# Antibody Fv variants against an Actinoplanes ParB/RepB/Spo0J family partition protein

Target sequence: MSEPVEIRLDRLLFPRPVPAGCDWAVIGLWVTHQRKTSSPVDPPIVVRPEGDYYRIVDGRHRTIAGHLAGRDAIAAIVEPNDE

Starting Fv, with each chain numbered sequentially: VH: DVQLQESGPSLVKPSQTLSLTCSVTGDLISRSEWSWIRKFPGNRLEYMGYVSSSGQTQYNPSLKSRISITRDTSKNQYYLDLNSVTTEDTATYYCANDPYGYWGQGTLVTVSA VL: DIVLTQSPATLSVTPGNSVSLSCRASQSVFFFLHWYQQKSHESPRLLIKFAKELFSGIPSRFSGSGSGTDFTLSINSVETEDFGMYFCQQEQNDQLTFGGGTKLEIK

Computed backbone of the complex, before any changes:
């Protein structure tokens, strides 16, 4: 099990299509939470490396909320590529 | 640094297929998303489509019946094929690395009898 | 489809003054809105991604604001190198479209 790392938001790639499959009420709750604390998001998001970026596997709501809450980074678990 | 360069014919006849190549240096095309965009006379930009790091494609619905974007990871190149062109397809064609915002220099393709 | 309307179509400014360029979406794109600059005979250059995030190497006189349907690109103290075309682009639901552009020209 990889330990979470902080990944800059400007290095994350959203799954496509964006933002299909989003629940904006859930996003709003995460915005409120992330504005009230500087603690790493829990659970961390899940990503895979893609060039100089990371593709989001799980955590688009938390990531969108991080952008809207003005964060610079988000806690993530990096899964290796299986190619 | 990532660099993109378009290549292909500058003149294509109506009803033919427009075929362009984007050569990429400074990154592996298997690791990122790669797009084609065109700019019409009069400065209107149109997003044509992309190929993802996994090789999946998405196309602008207005072009879906005519467009194909493919890649050759061994050559680090990706391609645009646009079938059945008309004079309305005259434009400057750009390849671009999405979401990084790096663009090629563009190549003007004129469709004329 | 999502239509992006940029205004004004042309903006004349004396270097040193500040300007704001508008992009309005026909439906919400949340923060999935990007700004590009294109000078004559050059390719477009990404300035701002995700409404507010300054792209690497872009001078800090550029800034972005807004979310949902109403977005603004601001240039504080315009320099002579800033003249050219400015486009917004959105990617909500993979419906990637561009605005019609604003031409920034010397007054």
């Amino acid at each position: 099990m990889s330990e979470p790392v902080e990944i800059r938001l400007d290095r994350l790639l959203f799954p496509r299509p964006v933002p299909a499959g989003c629940d904006w009420a859930v996003i709003g709750l995460w915005v409120t939470h992330q504005r009230k604390t500087s603690s790493p998001v829990d659970p961390p998001i899940v990503v895979r490396p893609e060039g100089d970026y990371y593709r989001i596997v799980d955590g688009r709501h938390r990531t969108i909320a991080g952008h809207l809450a003005g964060r610079d980074a988000i806690a993530a678990i990096v899964e290796p590529n299986d190619e | 640094d990532v660099q993109l360069q378009e290549s292909g014919p500058s003149l294509v006849k109506p009803s033919q297929t427009l075929s362009l190549t984007c050569s990429v240096t400074g990154d592996l095309i298997s690791r990122s998303e790669w797009s084609w965009i065109r700019k019409f006379p009069g400065n209107r930009l149109e997003y044509m489509g992309y190929v993802s790091s996994s090789g999946q494609t998405q196309y602008n619905p207005s072009l879906k019946s005519r467009i194909s974007i493919t890649r050759d990871t061994s050559k680090n190149q990706y391609y645009l094929d646009l079938n059945s062109v008309t004079t309305e397809d005259t434009a400057t064609y750009y390849c671009a690395n999405d979401p990084y915002g790096y663009w090629g220099q563009g190549t003007l393709v004129t469709v004329s009898a | 489809d999502i239509v992006l309307t940029q205004s004004p179509a042309t903006l004349s400014v004396t270097p040193g003054n500040s300007v704001s360029l508008s992009c309005r979406a026909s439906q919400s794109v949340f923060f999935f809105l990007h700004w590009y600059q294109q000078k004559s005979h050059e390719s477009p250059r990404l300035l701002i991604k995700f409404a507010k995030e300054l792209f690497s190497g872009i001078p800090s006189r550029f800034s972005g604001s807004g979310s949902g349907t109403d977005f603004t690109l601001s240039i504080n103290s315009v320099e002579t190198e800033d003249f050219g075309m400015y486009f917004c682009q959105q990617e909500q639901n993979d419906q990637l479209t561009f605005g019609g552009g604003t031409k920034l020209e010397i007054k």

All structures and binding changes described here were computed, and none was measured experimentally.

## The surface around target R16 and Y53

Heavy-chain Y50D+D98N with light-chain K49R+Q92F seemed, in the prediction, to enhance affinity, and this variant became the reference. Heavy-chain position 50 went from packing against target R16 to forming a salt bridge with it, while position 98 traded its salt bridge to R16 for a hydrogen bond. In the light-chain framework, R49 hydrogen-bonded to the backbone of target D10 and L12, where the lysine had made only glancing contacts. Light-chain F92 gave CDR3 a ring that lay against target P19 and W24. Both polar and nonpolar gains were plausible, but no single change could be credited.

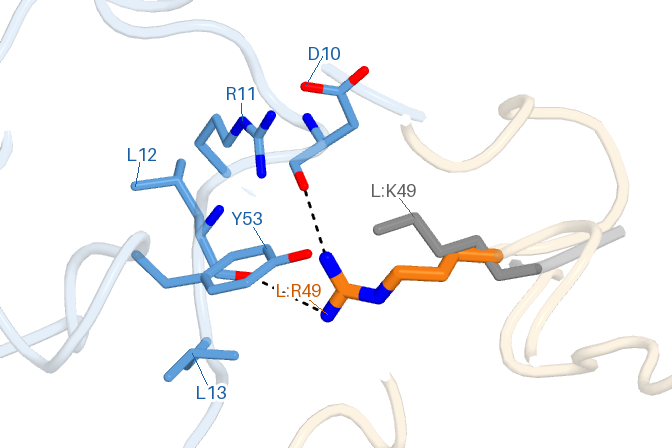
Light-chain K49R near target D10, L12 and Y53, with the old side chain in gray, the new one in orange and target residues in blue. Dashes in these pictures mark polar contacts in a single prediction; only those that persist from model to model count as bonds in the text.

Heavy-chain Y100R left the modelled complex about as stable as before and was not kept. The CDR3 tyrosine had hydrogen-bonded to target R16, whereas the arginine lay along target L13 and Y53. Heavy-chain S32 gained a hydrogen bond to target E50, but heavy-chain P99 lost its packing on L13 and Y53, so gains and losses may have cancelled.

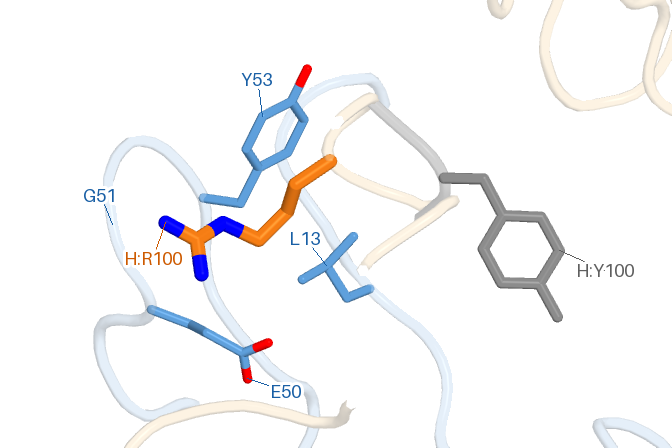
Heavy-chain Y100R near target L13, E50 and Y53, with the old binder laid onto the new pose.

With heavy-chain Y100D and light-chain R49F+E53M in place, predicted binding was far weaker than for the reference. The variant could not be placed reliably, so its contacts were unknown. The changes removed the side chains that had hydrogen-bonded to target R16 and to the backbone of target D10 and L12. Those losses may have outweighed any relief from removing light-chain E53, whose negative charge had sat close to that of D10.

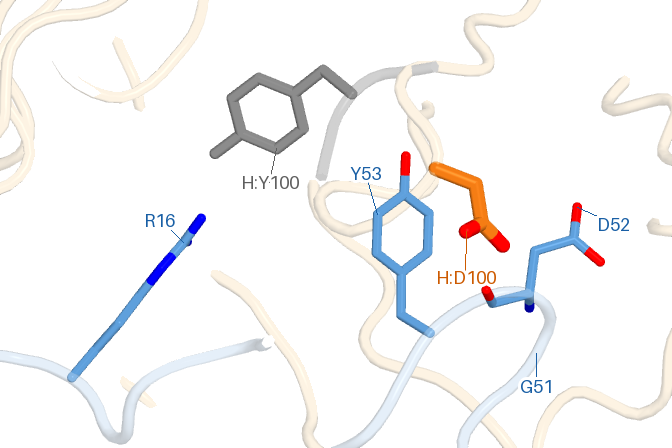
Heavy-chain Y100D near target R16, D52 and Y53, with the variant laid onto the earlier design's pose.

## The CDR1 and CDR3 loops

Heavy-chain R31Y+S53P with light-chain F31V brought a large impairment of predicted binding and left the pose uncertain. Heavy-chain R31 had formed a salt bridge with target E83, and heavy-chain S53 had only grazed target E50. Light-chain F31 had covered target I64, H67 and L68, a largely nonpolar patch that valine was probably too short to span.

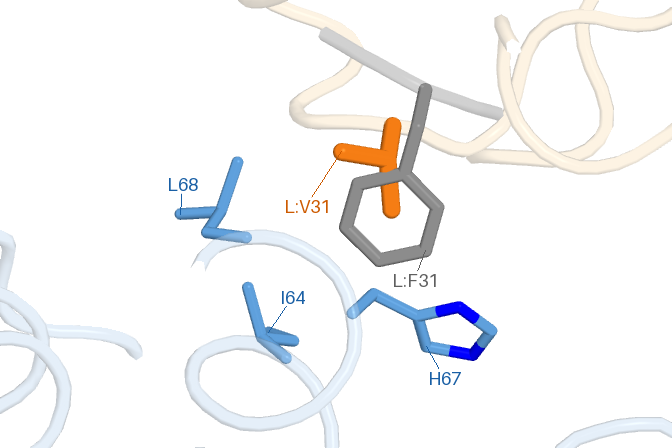
Light-chain F31V beside target I64, H67 and L68.

Heavy-chain P99Q appeared to diminish computed affinity and was set aside. The CDR3 proline had rested against target L13 and Y53, and no dependable pose emerged for the glutamine. With Y100 as its neighbour, the loop may have relied on the packing or rigidity of proline.

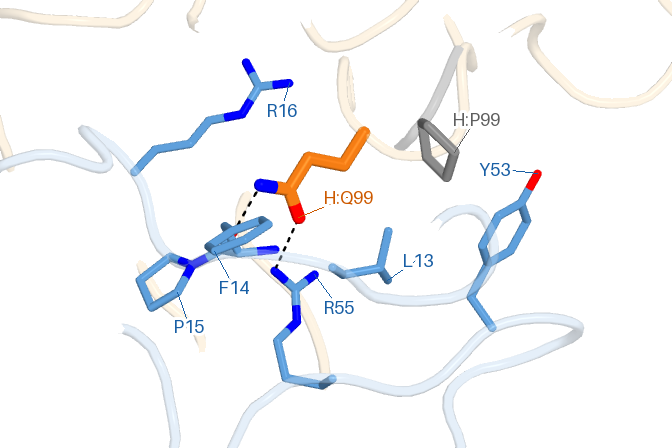
Heavy-chain P99Q near target L13, F14, Y53 and R55.

Heavy-chain S35G+Q58I+N98Y with light-chain F31N destabilized the modelled complex. Heavy-chain G35 made no lasting contact, I58 packed against target R16, and Y98 replaced a hydrogen bond to R16 with packing on it and target L13. Light-chain E91 lost its salt bridge to R16, and the small, polar light-chain N31 kept L68 but not I64 or H67. Poorer charge pairing and reduced nonpolar cover could each have contributed.

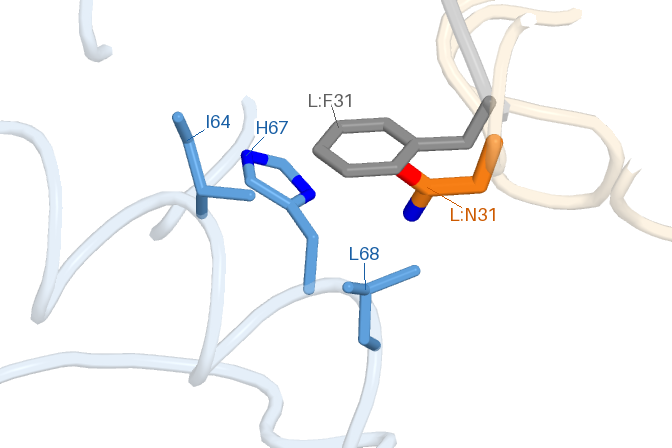
Light-chain F31N beside target I64, H67 and L68.

With light-chain F30P+F31Y+R49S+E91L, binding was predicted to be much weaker than for the reference, and no trustworthy pose was found. The changes removed the ring on target W24, the arginine bonded to the backbone of target D10 and L12, and a salt bridge to target R16. They also added a hydroxyl to the ring facing target I64, H67 and L68. These effects could not be separated.

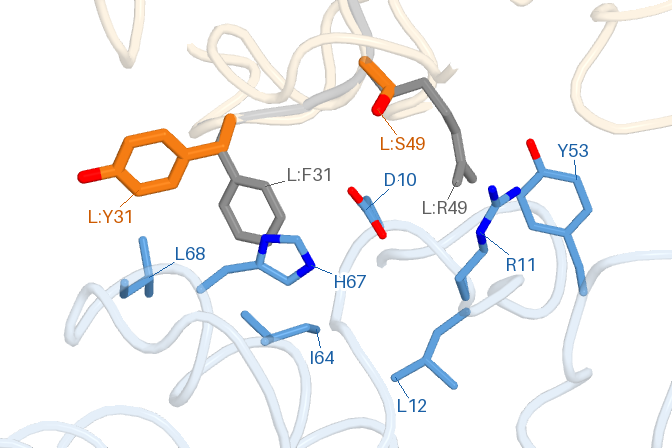
Light-chain F31Y+R49S near target D10, L12, I64, H67 and L68, with the variant laid onto the earlier design's pose.

## Heavy-chain CDR3 and the light-chain face

Heavy-chain P99Q+Y100R with light-chain F55M enhanced predicted binding, and this variant became the reference. Heavy-chain Q99 hydrogen-bonded to the backbone of target F14 and to target R55, and packed against target R16. Heavy-chain R100 took up the packing on target L13 and Y53 that the proline had supplied. This division of labour could explain why P99Q, unfavorable alone, worked beside an arginine that had been neutral alone. Light-chain position 55 only brushed target Y53 before and after, although its contribution was not isolated.

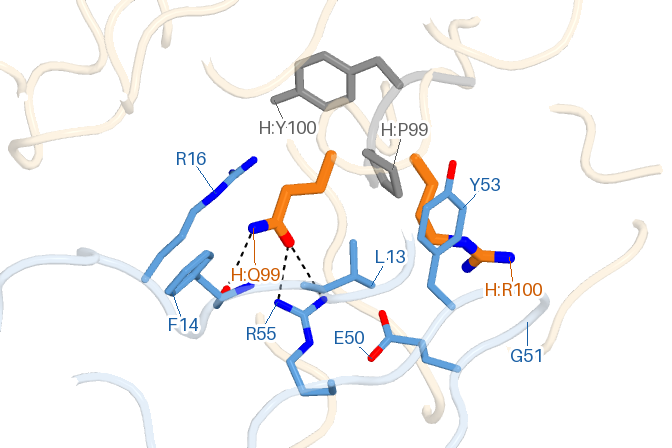
Heavy-chain P99Q+Y100R near target L13, F14, R16, Y53 and R55.

Light-chain R49N+M55L+E91Y+L96G seemed to leave predicted affinity intact and was not adopted. Light-chain N49 lost the bonds to the target backbone, Y91 and G96 gave up the salt bridge and packing at target R16, and L55 remained marginal. Heavy-chain Q99 also lost its bond to target R55. New packing on target L13 and D10, and a backbone hydrogen bond from light-chain F92 to target V18, may have compensated, but the contacts did not fully explain this tolerance.

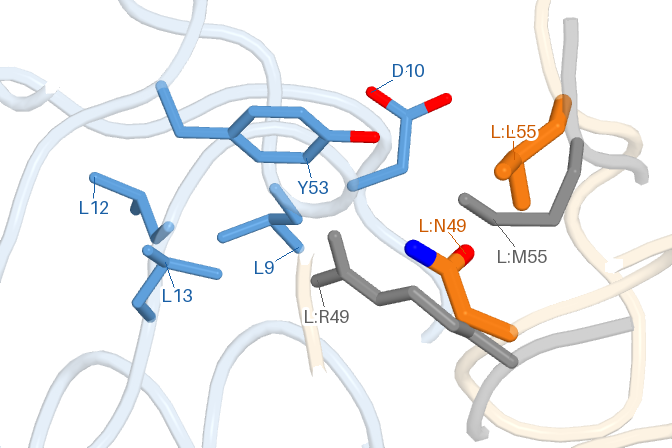
Light-chain R49N+M55L near target D10, L12, L13 and Y53.

Light-chain F30Y+F31W+R49W+F92W strongly destabilized the predicted complex. The new rings at 30, 31 and 92 kept their predecessors' target partners, while W49 replaced backbone hydrogen bonds with packing on target D10 and Y53. Meanwhile, light-chain F32 lost target I64 and light-chain F50 lost target H67. The bulkier rings may have displaced their neighbours from an already well-filled surface.

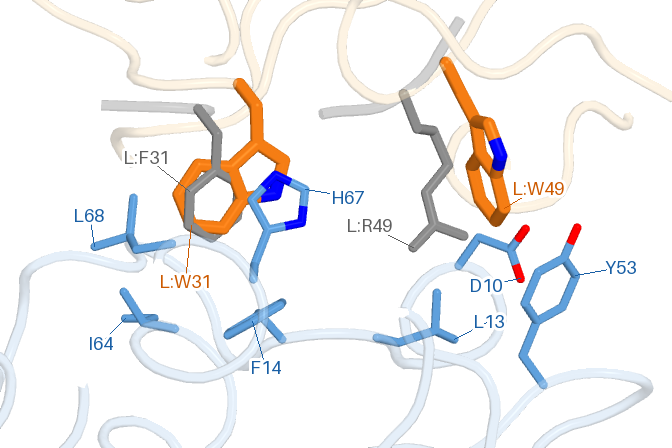
Light-chain R49W+F31W near target D10, Y53, I64, H67 and L68.

## The surface at target D10, F14 and V18

With light-chain E53Y in place, predicted binding was stronger than for the reference, which this variant replaced. Both the old and the new CDR2 side chains packed against target D10. The likely benefit was that a neutral ring kept the contact without holding one carboxylate near another. The earlier E53M had also removed this charge, but accompanying changes obscured its effect.

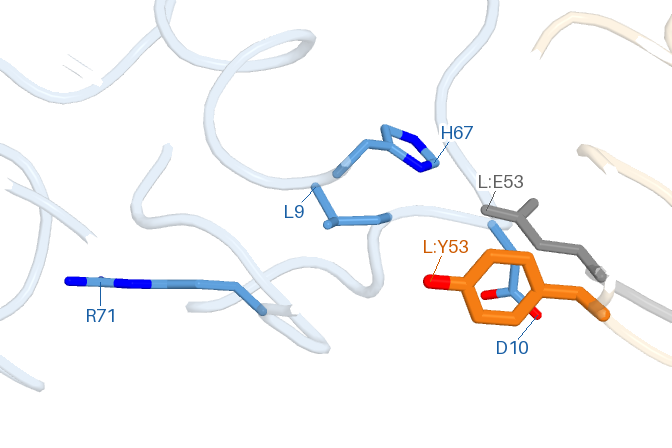
Light-chain E53Y near target D10, H67 and R71.

Light-chain F32Y caused a large impairment of computed binding. The CDR1 ring still packed against target F14 and V18, and the only contact lost was that of light-chain D94 with target P17. This hardly accounted for the size of the effect. One possibility was that the added hydroxyl was poorly accommodated in a close, nonpolar site.

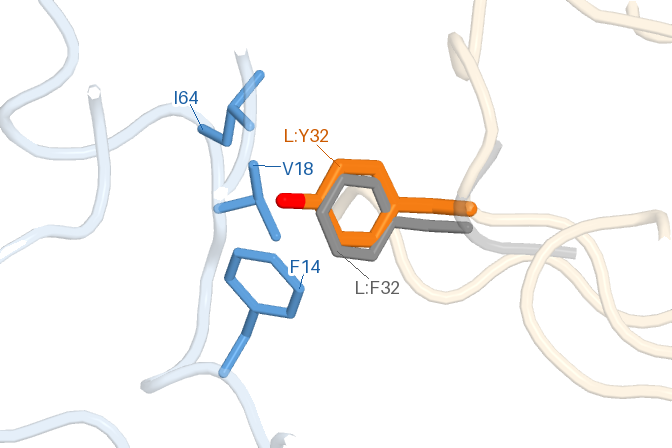
Light-chain F32Y beside target F14, V18 and I64.

## The target arginines and their surroundings

Heavy-chain I29V+E33D+N98E appeared to leave modelled affinity unchanged, and the reference was retained. Heavy-chain position 29 stayed clear of the target, and D33 preserved the salt bridge to target R55. Heavy-chain E98 formed a salt bridge to target R16, where the asparagine no longer held a stable contact. Because R16 was already paired with heavy-chain D50, another acid may have added little.

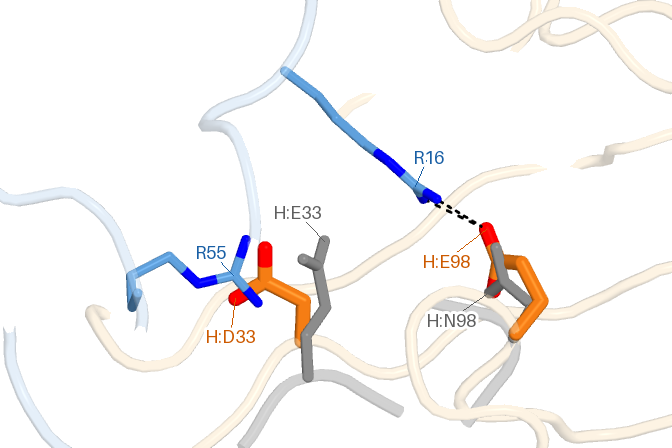
Heavy-chain E33D+N98E near target R16 and R55.

Heavy-chain Q99V with light-chain F31V+R49G greatly destabilized the modelled complex, leaving no reliable pose. Valine could not reproduce the hydrogen bonds of heavy-chain Q99 to target R55 and the F14 backbone. The light-chain changes removed the ring spanning target F14, I64, H67 and L68, and the arginine contacting target D10 and Y53. Several anchors were probably lost together.

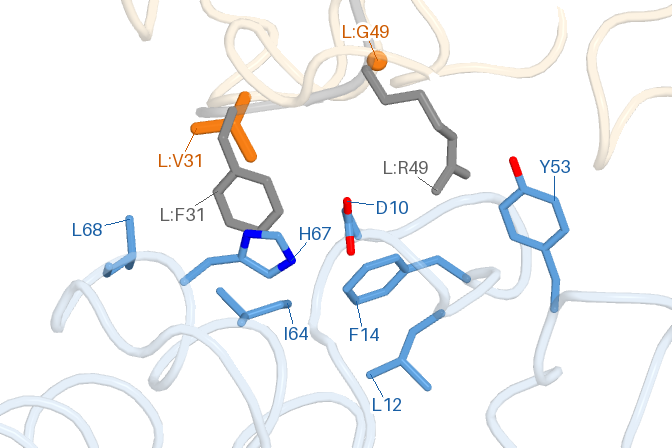
Light-chain F31V+R49G near target D10, F14, Y53, I64 and L68, with the variant laid onto the earlier design's pose.

With heavy-chain E33D alone, predicted binding was about the same as for the reference, and the change was not kept. The shorter CDR1 acid still paired with target R55, suggesting that either length served. A new hydrogen bond from light-chain Y53 to the backbone of target R71 brought no evident gain.

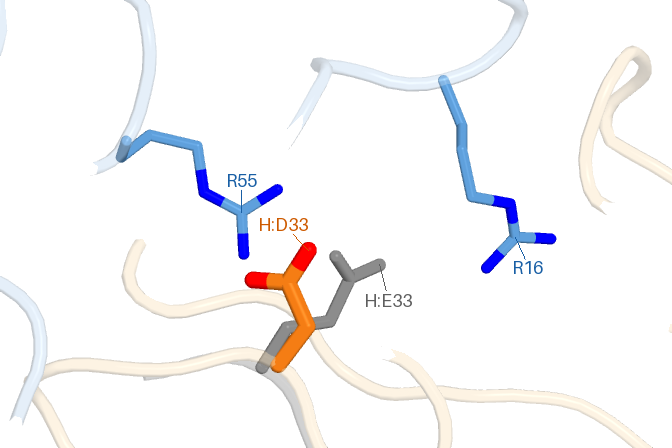
Heavy-chain E33D near target R16 and R55.

Heavy-chain D50P+R100E with light-chain N93E severely impaired predicted binding. Heavy-chain P50 gave up the salt bridge to target R16. Heavy-chain E100 still packed on target L13 and Y53 but brought a negative charge close to target E50. The bonds from heavy-chain S32 to target E50 and from heavy-chain E33 to target R55 also disappeared, and light-chain position 93 lost its faint contacts. Lost charge pairing and new repulsion were the likely causes.

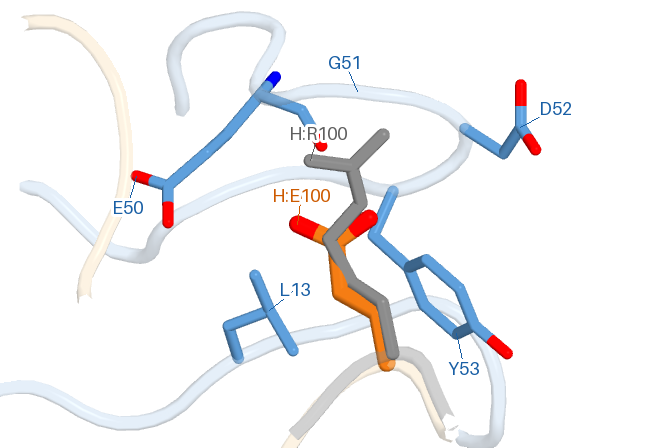
Heavy-chain R100E near target L13, E50, D52 and Y53.

## The complete interface

The best design carried heavy-chain Y50D+D98N+P99Q+Y100R and light-chain K49R+E53Y+F55M+Q92F. Its interface was modelled with confidence, and it was predicted to bind far better than the starting Fv.

Final sequence: VH: DVQLQESGPSLVKPSQTLSLTCSVTGDLISRSEWSWIRKFPGNRLEYMGDVSSSGQTQYNPSLKSRISITRDTSKNQYYLDLNSVTTEDTATYYCANNQRGYWGQGTLVTVSA VL: DIVLTQSPATLSVTPGNSVSLSCRASQSVFFFLHWYQQKSHESPRLLIRFAKYLMSGIPSRFSGSGSGTDFTLSINSVETEDFGMYFCQQEFNDQLTFGGGTKLEIK

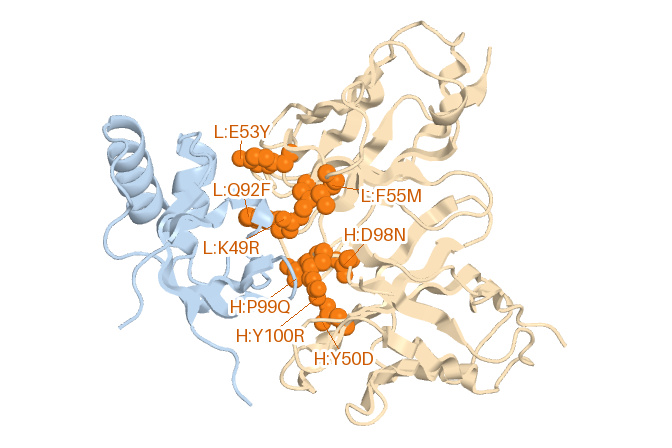
The whole final complex, with the target in pale blue, the binder in pale orange and side chains that differ from the start as orange spheres.

The predictions favored light-chain phenylalanines at 30, 31, 32, 50 and 92, covering target F14, V18, P19, W24, I64, H67 and L68. Even an added hydroxyl was costly at 32, and every replacement of F31 fared worse, though always alongside other changes. Near target D10, the preferred light-chain residues were a neutral tyrosine at 53 and an arginine at 49 that reached the backbone, although asparagine at 49 was tolerated in one combination.

On the heavy chain, the predictions favored an acid at 50 for target R16 and either acid at 33 for target R55. Glutamine at 99 supplied hydrogen bonds but was favored only in a design with arginine at 100 covering target L13 and Y53. They argued against acids near target D10 or E50, enlarging several light-chain rings at once, and shrinking the side chain that covers target I64, H67 and L68.